Recognition of a cyanobacterial ester cyclase by an antibody Fv

The surface covered on this ester cyclase from Cyanobacteriota comprised two loops rich in small and nonpolar residues, with neighbouring strand residues and parts of two helices. It offered hydrophobic patches, exposed backbone and a few charges. All structures and binding effects described here came from computation rather than measurement.

Target: MNPEDSKSILARLFDEVLTQDNQDLIDELYDESYEFIVPKLAGMTTNVVQGRENFKKRVTAFRNSFPDVVYSIDSFVSNGEIVATSFTFSGTHTNEFAGFPASNRRVDVTGIHFAQLQNGKIVKTWAGFTNIAEVLAA

Starting design: VH: EVQLVQSGAEVKKPGSSVKVSCKASGGSFSTSVINWVRQAPGQGLEWMGGIFPFYGVTNYAQKFQGRVTITADESTSTAYMELSSLRSEDTAVYFCARPWNLLYGGFAIWGQGTMVTVSS VL: QSVLTQPPSASGTPGLRVTISCSGSSSIFGGYDINWYQHLPGTAPKLLIHSDNKRPSGVPDRFSGSKSGTSASLAISGLQSEDEADYYCAATDKSNVETVFGGGTKLTVL

This is the structural model for those sequences.
């Protein structure tokens, strides 16, 4: 896949799915074999792999706590098979999240997202926010 | 108020399995890290494993790897711990527990405990 | 065997101060926060100290924690008879997914 087509898939993910909450597109953009890869943490013996349905639940969880969320791509690079993205999550913290009571503050949290593409669909991702707990605690 | 409520006491035979539930209320379940800790009679506290449903991450203490399975059902806000191939040494009170939030690591919120007795 | 070592017992006198120690490797003490729990038989454990030296809301200030080198301590000042319990140190990694408990210390109030 050429890099511009792969970037277009990720732009649709961030804008249409994550920002506009069009979760129906997840089945179009993501392969049914989709895996979320968590870095092995000290003392962990397994990485847990999620399918598309578990990803939809995570999108809903963020939306419940940040209903006005906007995901902005700050930059991305692609070789056509892997798209690496730096992004900003912006929203108002209106409901409890991760044990932090609603603060009703606007927050901006940075993150990184790597997506592996196969046959025009996302098959693997690994991602995280850089400091969401510290931002929510401030 | 965040609460964890566990299933009732169980009596099991050696070689069988037990599945203990932990229902959460008063907070977001998917962003909760739910841990399982047990105490056998006359013994100390022993961490068994945990789950963070938000990322789908599970982790197990090496001692229990291969016998313990921890799962979560977000639709019911319930975590489960299943221990297989039970032995008499697995007789214990089993607790679920979680921190207040992602920033602090200590388990501030505990379930009431579930007594599991393994006897023939 | 615990990677965190505590004395199996301790005793103290009402009104005075007692200290319970917890030791471990430099990799645990340099990499992880130390937490302390009070456990009364028949109840759930109670978090007394998190992040080495911080008290949760509702824990009296006569409980204090410290960490230095490969050792941590729980101190209880103004000791009361209801403080008779088991006390556990624990190390929790940054992800809050992994916890290791010490062997526990039975505190007797004489």
């Amino acid at each position: 896949m050429n890099p511009e087509d792969s970037k277009s898939i990720l732009a649709r993910l961030f804008d249409e799915v994550l920002t506009q909450d069009n979760q129906d597109l997840i089945d179009e953009l993501y392969d049914e074999s989709y895996e979320f890869i968590v870095p092995k943490l000290a003392g962990m013996t397994t990485n847990v792999v999620q399918g598309r349905e578990n990803f939809k639940k995570r999108v809903t969880a963020f939306r419940n706590s940040f209903p006005d969320v906007v995901y902005s791509i700050d930059s991305f690079v692609s070789n056509g098979e892997i798209v690496a993205t730096s992004f900003t999550f912006s929203g108002t913290h209106t409901n409890e999240f991760a044990g932090f009571p609603a603060s009703n503050r606007r927050v901006d949290v940075t993150g990184i997202h790597f997506a592996q593409l196969q046959n025009g669909k996302i098959v693997k991702t690994w991602a995280g926010f850089t400091n969401i707990a510290e931002v929510l605690a401030a | 108020e965040v609460q964890l409520v566990q299933s009732g006491a169980e009596v099991k035979k050696p070689g069988s399995s037990v599945k203990v539930s932990c229902k959460a209320s008063g907070g977001s379940f998917s962003t909760s890290v739910i841990n399982w800790v047990r105490q056998a009679p006359g013994q100390g506290l022993e961490w068994m494993g945990g789950i963070f449903p938000f990322y789908g991450v599970t982790n197990y203490a090496q001692k229990f790897q291969g016998r313990v399975t921890i799962t979560a059902d977000e639709s019911t806000s319930t975590a489960y711990m299943e221990l297989s191939s039970l032995r008499s040494e697995d007789t214990a009170v089993y607790f679920c527990a979680r921190p207040w939030n992602l920033l602090y690591g200590g388990f501030a919120i505990w379930g009431q405990g579930t007594m599991v007795t393994v006897s023939s | 065997q615990s990677v965190l070592t505590q004395p199996p017992s301790a005793s103290g006198t009402p009104g005075l101060r007692v200290t319970i120690s917890c030791s471990g490797s430099s990799s645990i003490f340099g990499g992880y926060d130390i937490n302390w729990y009070q456990h009364l038989p028949g109840t759930a454990p109670k978090l007394l100290i998190h992040s080495d030296n911080k008290r949760p809301s509702g824990v009296p200030d006569r409980f204090s924690g410290s960490k230095s080198g490969t050792s941590a301590s729980l101190a209880i000042s103004g000791l009361q008879s209801e403080d008779e319990a088991d006390y556990y140190c624990a190390a929790t990694d940054k992800s809050n997914v992994e916890t290791v408990f010490g062997g526990g210390t039975k505190l007797t109030v004489l």

Numbering is sequential along each chain. Binder residues are marked VH or VL; unmarked residues belong to the target.

1. After VH valine 57 was changed to leucine, predicted affinity was about the same, and the starting design was retained. The longer CDR-H2 side chain exchanged Val38 and Met44 for Val49, apparently an even trade of hydrophobic contacts.

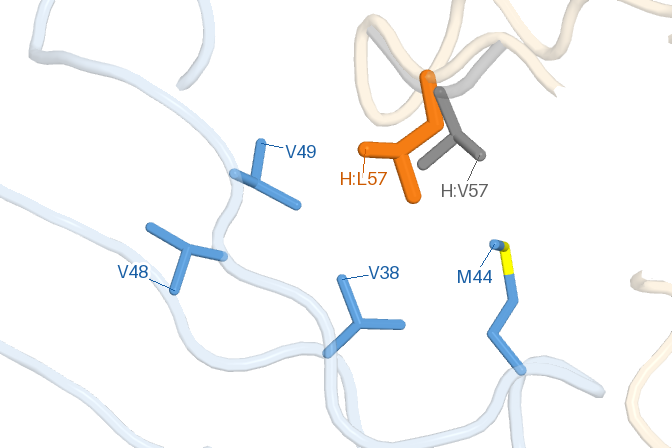
VH valine 57 to leucine near Val38, Met44 and Val49, with the old side chain gray, the new orange and target residues blue. Only one of the repeated predictions is pictured each time, with dashes for its possible hydrogen bonds; the description keeps to bonds found in a majority of the models.

2. If VH proline 53 became arginine and VH leucine 103 serine, binding was expected to be far poorer. No reliable pose emerged. VH Leu103 had rested against Phe100 and Glu134, packing that a small, polar serine would probably not replace.

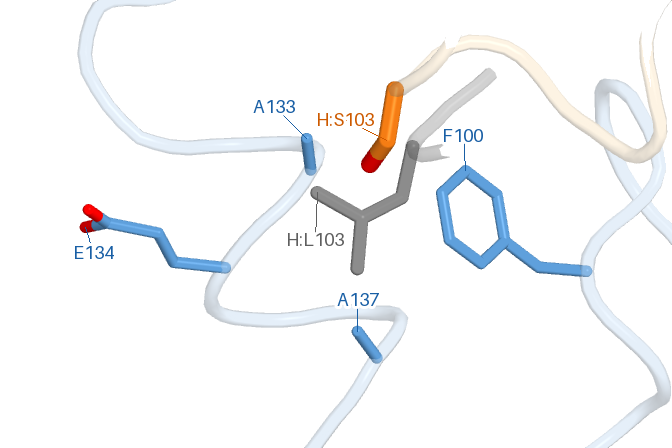
VH leucine 103 to serine, near Phe100 and Glu134.

3. With VH serine 28 to phenylalanine and proline 53 to arginine in place, the binder fell far below the starting design in predicted binding. Its placement was uncertain, as was the fate of the backbone hydrogen bond from VH Ser28 to Glu96. The recurring arginine was a suspect, though never tested alone.

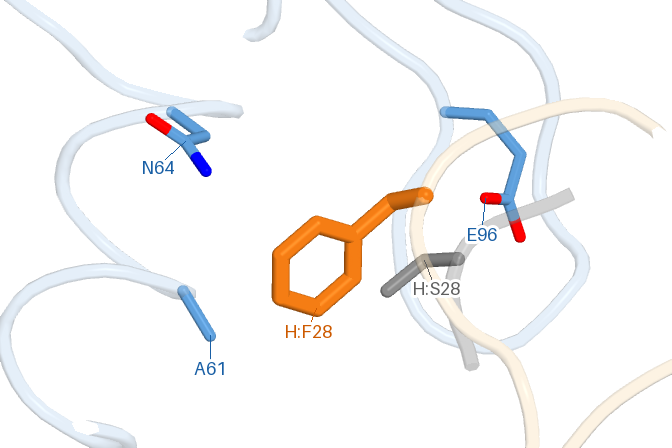
VH serine 28 to phenylalanine, overlaid on the earlier pose near Ala61 and Glu96.

4. Applied to the starting design, VH proline 53 to lysine, glycine 56 to arginine, asparagine 59 to aspartate and arginine 98 to tyrosine strongly disfavored modelled binding. The pose was unresolved. Added positive charge near Lys57 and Arg58 may have been repelled, and the hydrogen bond from VH Asn59 to the Gly43 backbone was put at risk.

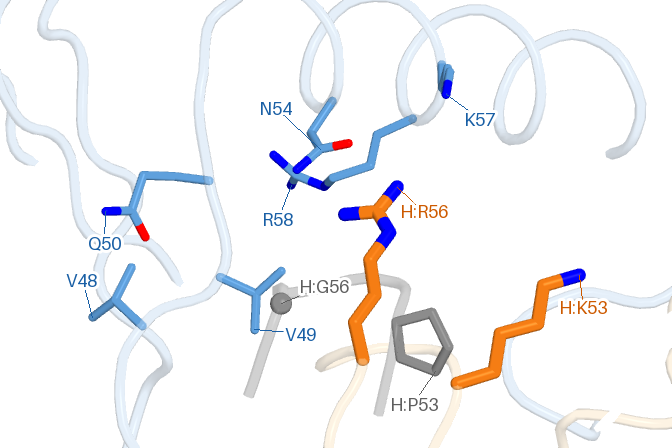
VH glycine 56 to arginine and proline 53 to lysine, near Gln50, Lys57 and Arg58.

5. When VH serine 28 to glutamate, tyrosine 55 to leucine and threonine 58 to proline were introduced with VL serine 95 to tyrosine, predicted affinity fell. No dependable pose showed why, but the aromatic ring that had covered Phe36, Val38 and Arg58 was gone.

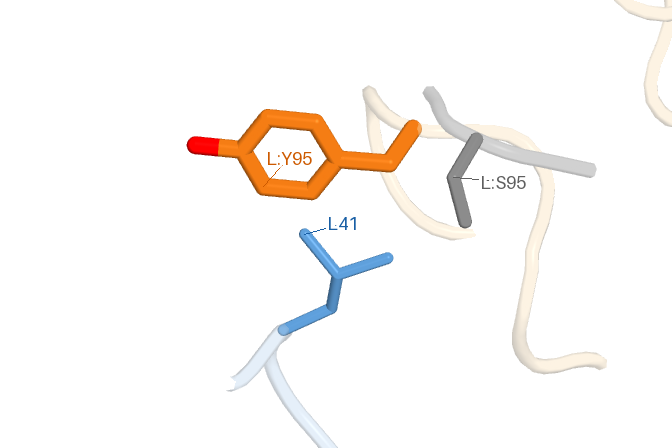
VL serine 95 to tyrosine, overlaid on the earlier pose beside Leu41.

6. The model indicated that VH serine 28 to asparagine and tryptophan 100 to leucine, with VL serine 95 to leucine and glutamate 98 to asparagine, strengthened the interface. This became the best design so far. The VH Asn28 amide hydrogen-bonded to Ser65 and the Ala61 backbone, while VL Leu95 packed against Leu41, which serine had only grazed. VH Arg98 also gained a salt bridge to Glu96. Any of these could have contributed.

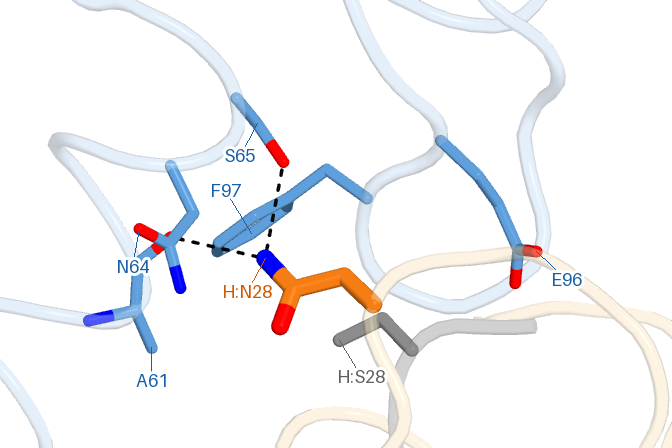
VH serine 28 to asparagine, near Ala61, Ser65 and Glu96.

7. After VH serine 30 was changed to arginine, tyrosine 55 to serine, leucine 100 to threonine and leucine 103 to phenylalanine, predicted affinity was far lower than for design 6. The binder could not be placed reliably. Removing the VH Tyr55 ring from Phe36 and Val38 was again a plausible cost.

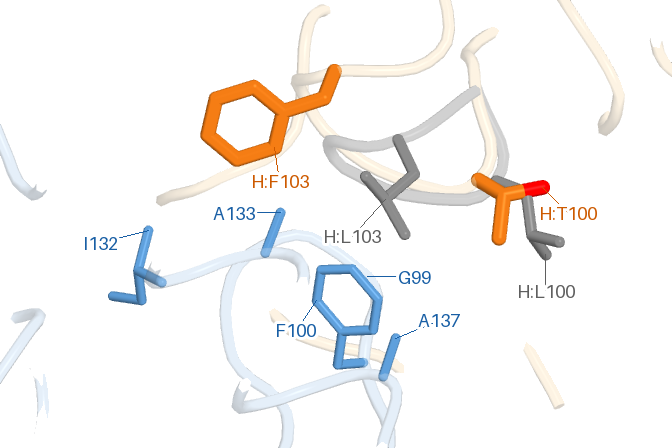
VH leucine 103 to phenylalanine and leucine 100 to threonine, overlaid on the earlier pose near Gly99, Phe100 and Ala133.

8. If VH valine 57 became leucine and VH threonine 58 isoleucine, binding was expected to be better, and both changes were kept. VH Leu57 settled against Val38 and Met44, where valine had by now made only marginal contact. VH Ile58 had no steady partner, and the Glu96 salt bridge disappeared. Since leucine alone was neutral in design 1, the gain may have depended on its new neighbour or on the earlier changes.

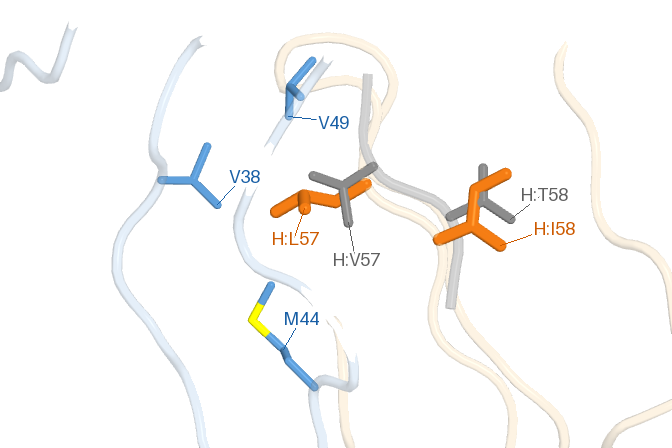
VH valine 57 to leucine and threonine 58 to isoleucine, near Val38, Met44 and Val49.

9. With VH phenylalanine 54 to aspartate and asparagine 101 to arginine in place, the binder was predicted to underperform design 8 badly. No pose could be trusted. VH Phe54 had nestled among Arg58, Ala61, Phe62 and Phe97, a largely nonpolar site probably ill suited to a short carboxylate. The packing of VH Asn101 against Gly99 and Phe100 may also have suffered.

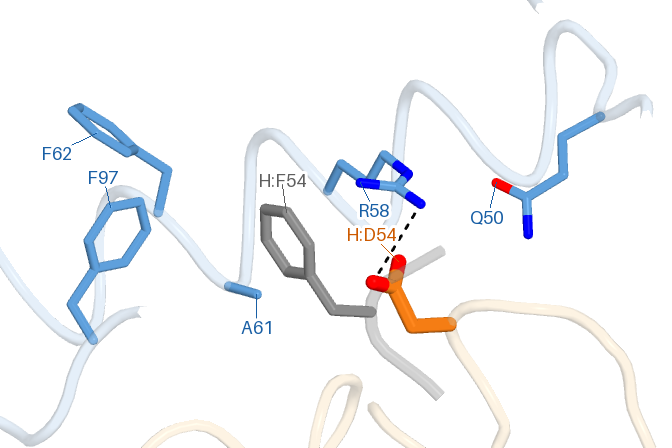
VH phenylalanine 54 to aspartate, near Arg58, Ala61, Phe62 and Phe97.

10. Applied to the best design so far, VH tyrosine 104 to glutamate favored predicted binding and was carried forward. Neither residue touched the target steadily, suggesting an indirect effect. The Glu96 salt bridge returned, VL Lys94 reached Leu41, and VL Asn98 hydrogen-bonded to the Gly43 backbone, although hydrogen bonds to Ala42 and Glu96 were lost.

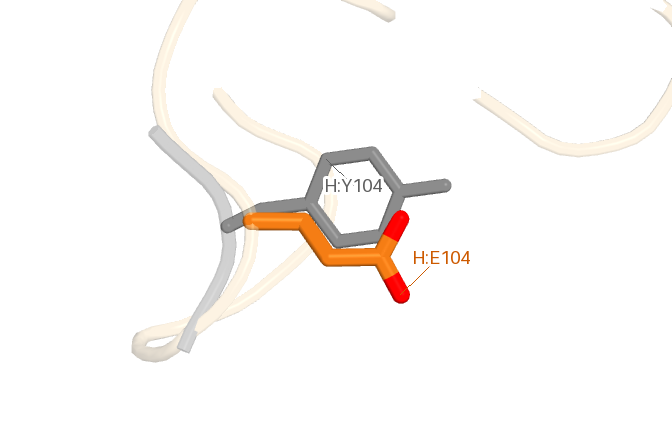
VH tyrosine 104 to glutamate, with no target residue close enough to draw.

11. When VH serine 30 to arginine, arginine 98 to phenylalanine and leucine 102 to phenylalanine were introduced with VL tyrosine 32 to aspartate, computed affinity fell sharply. VH Phe102 preserved the backbone bond to Ala98. The likelier costs were the lost Glu96 salt bridge, the lost VL Tyr32 packing against Ala42 and Gly43, and broken hydrogen bonds to Gly43, Ala61 and Ser65.

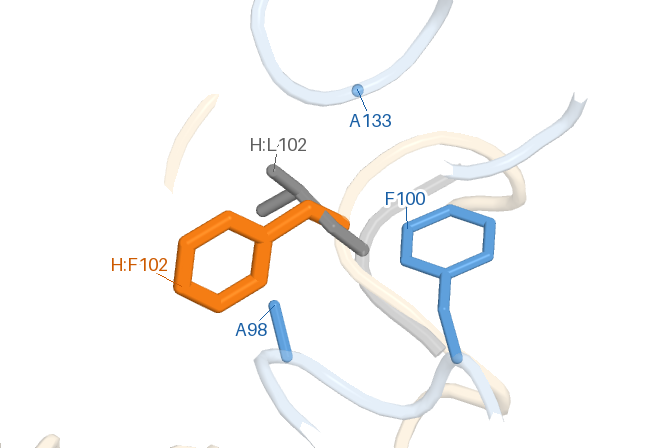
VH leucine 102 to phenylalanine, near Ala98, Phe100 and Ala133.

12. The model indicated that VH arginine 98 to asparagine and leucine 100 to isoleucine, with VL tyrosine 32 to aspartate and lysine 94 to proline, greatly weakened the interface. The salt bridge and the tyrosine's packing again vanished together, so their costs could not be separated. VL Pro94 only brushed Leu41.

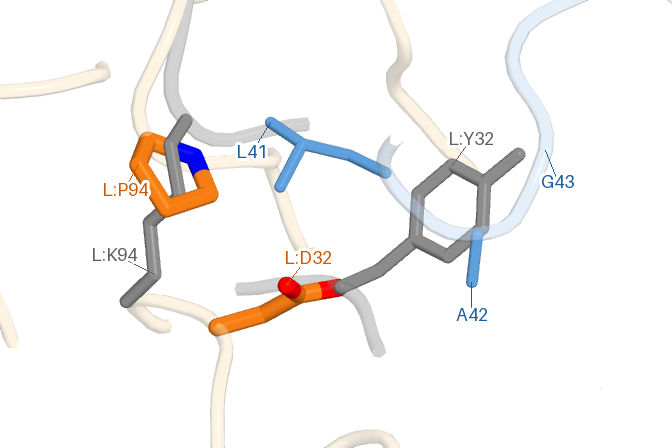
VL tyrosine 32 to aspartate and lysine 94 to proline, near Leu41, Ala42 and Gly43.

13. After the changes VH asparagine 28 to tyrosine and glycine 56 to serine, and VL tyrosine 32 to lysine and lysine 94 to valine, predicted affinity was far lower. VH Tyr28 met Asn64 and Glu96, and VH Ser56 hydrogen-bonded to Asn54. These gains apparently failed to offset the lost bonds to Ala61 and Ser65, the broken salt bridge and looser contact with Ala42 and Gly43.

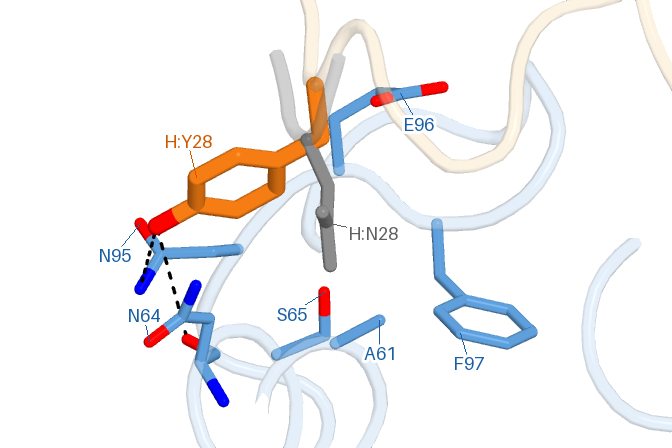
VH asparagine 28 to tyrosine, near Asn64, Ser65 and Glu96.

14. If VH phenylalanine 54 to tyrosine was combined with VL glycine 31 to arginine, tyrosine 32 to leucine and leucine 95 to glycine, binding was expected to be poorer. VH Tyr54 no longer packed against Phe62, perhaps because its hydroxyl was awkward to bury, and VL Gly95 had no side chain to offer Leu41.

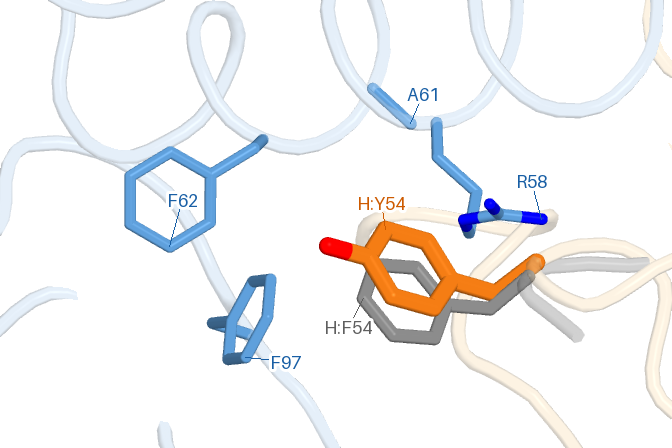
VH phenylalanine 54 to tyrosine, near Arg58, Phe62 and Phe97.

15. With VH valine 33 to isoleucine and proline 53 to leucine, and VL lysine 94 to glutamate and asparagine 96 to glycine, the binder was predicted to outperform design 10, and replaced it. None of the new residues made firm target contact, so their contacts did not explain the gain. Elsewhere, VH Asn28 shifted from Ala61 toward Glu96 and VH Leu57 reached Asn47, possibly through loop adjustments.

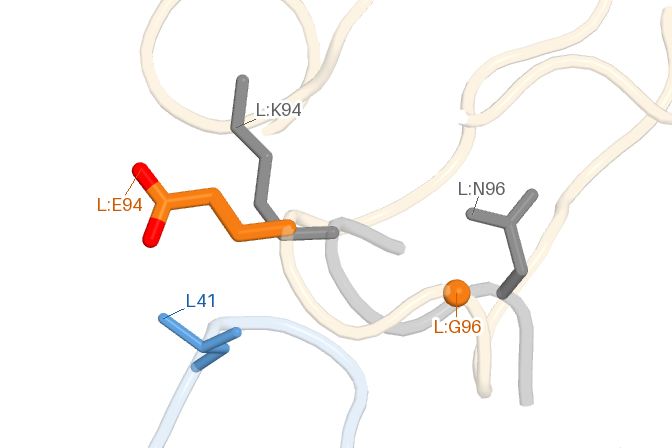
VL lysine 94 to glutamate and asparagine 96 to glycine, near Leu41.

16. Applied to the best design so far, VH glycine 105 to threonine was about neutral for predicted binding and was not kept. Neither residue engaged the target steadily.

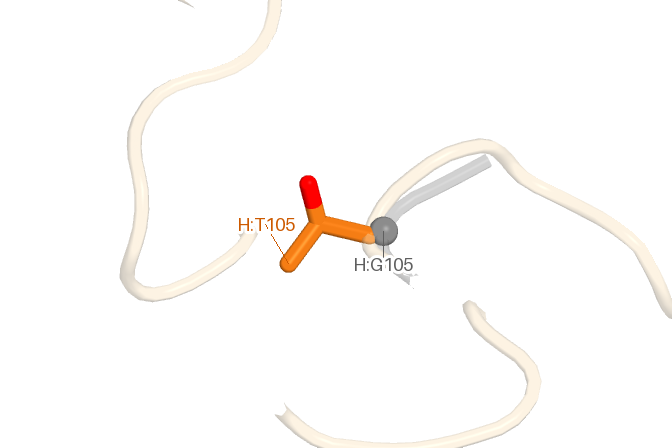
VH glycine 105 to threonine, with no target residue close enough to draw.

17. When VH leucine 57 to valine and leucine 100 to tryptophan were introduced with VL glycine 31 to lysine and leucine 95 to aspartate, predicted affinity fell steeply. The shorter VH Val57 kept Val38 but released Thr46, Asn47 and Val49, while VH Asn59 and VH Tyr60 lost hydrogen bonds to the Thr45–Thr46 segment. Charged VL Asp95 scarcely met Leu41. Together these suggested a loosened hold along that loop.

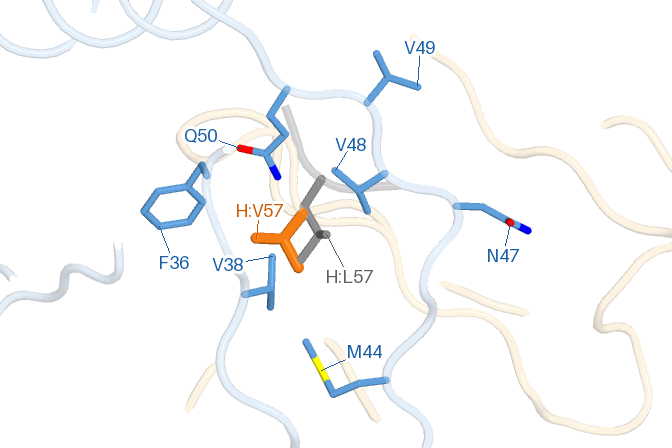
VH leucine 57 to valine, near Val38, Asn47 and Val49.

Design 15 was the best overall, with a confidently modelled interface and far better predicted binding than the start. It accumulated the changes of designs 6, 8, 10 and 15.

Final design: VH: EVQLVQSGAEVKKPGSSVKVSCKASGGNFSTSIINWVRQAPGQGLEWMGGIFLFYGLINYAQKFQGRVTITADESTSTAYMELSSLRSEDTAVYFCARPLNLLEGGFAIWGQGTMVTVSS VL: QSVLTQPPSASGTPGLRVTISCSGSSSIFGGYDINWYQHLPGTAPKLLIHSDNKRPSGVPDRFSGSKSGTSASLAISGLQSEDEADYYCAATDELGVNTVFGGGTKLTVL

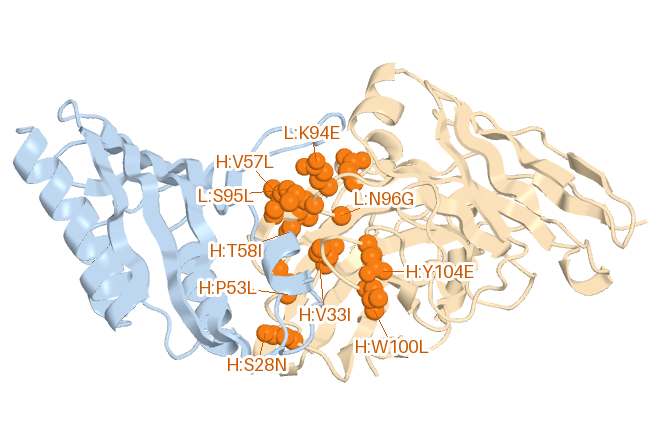
The final complex, with the target pale blue, the binder pale orange and side chains that differ from the start as orange spheres.

The predictions favored a hydrophobic centre in CDR-H2: VH Phe54 against Phe62 and Phe97, aromatic VH Tyr55 over Phe36 and Val38, and aliphatic VH Leu57 spanning Val38 and Val49. Around it, VH Leu102 and VH Leu103 covered Phe100, VL Leu95 met Leu41, and the VL Tyr32 ring lay on Ala42.

They also favored compact polar side chains: VH Asn28 for Ser65 and Glu96, and VH Thr31, VH Asn59 and VL Asn98 for exposed loop backbone. Glutamate at VH 104 helped without steady contact. Every improved design retained VH Arg98, although its salt bridge came and went.

The changes to avoid, inferred from designs with several changes at once, were positive charge at VH 53, replacement of VH Arg98 or the contacting aromatic residues, and small or charged substitutes for the leucines at VH 103 and VL 95.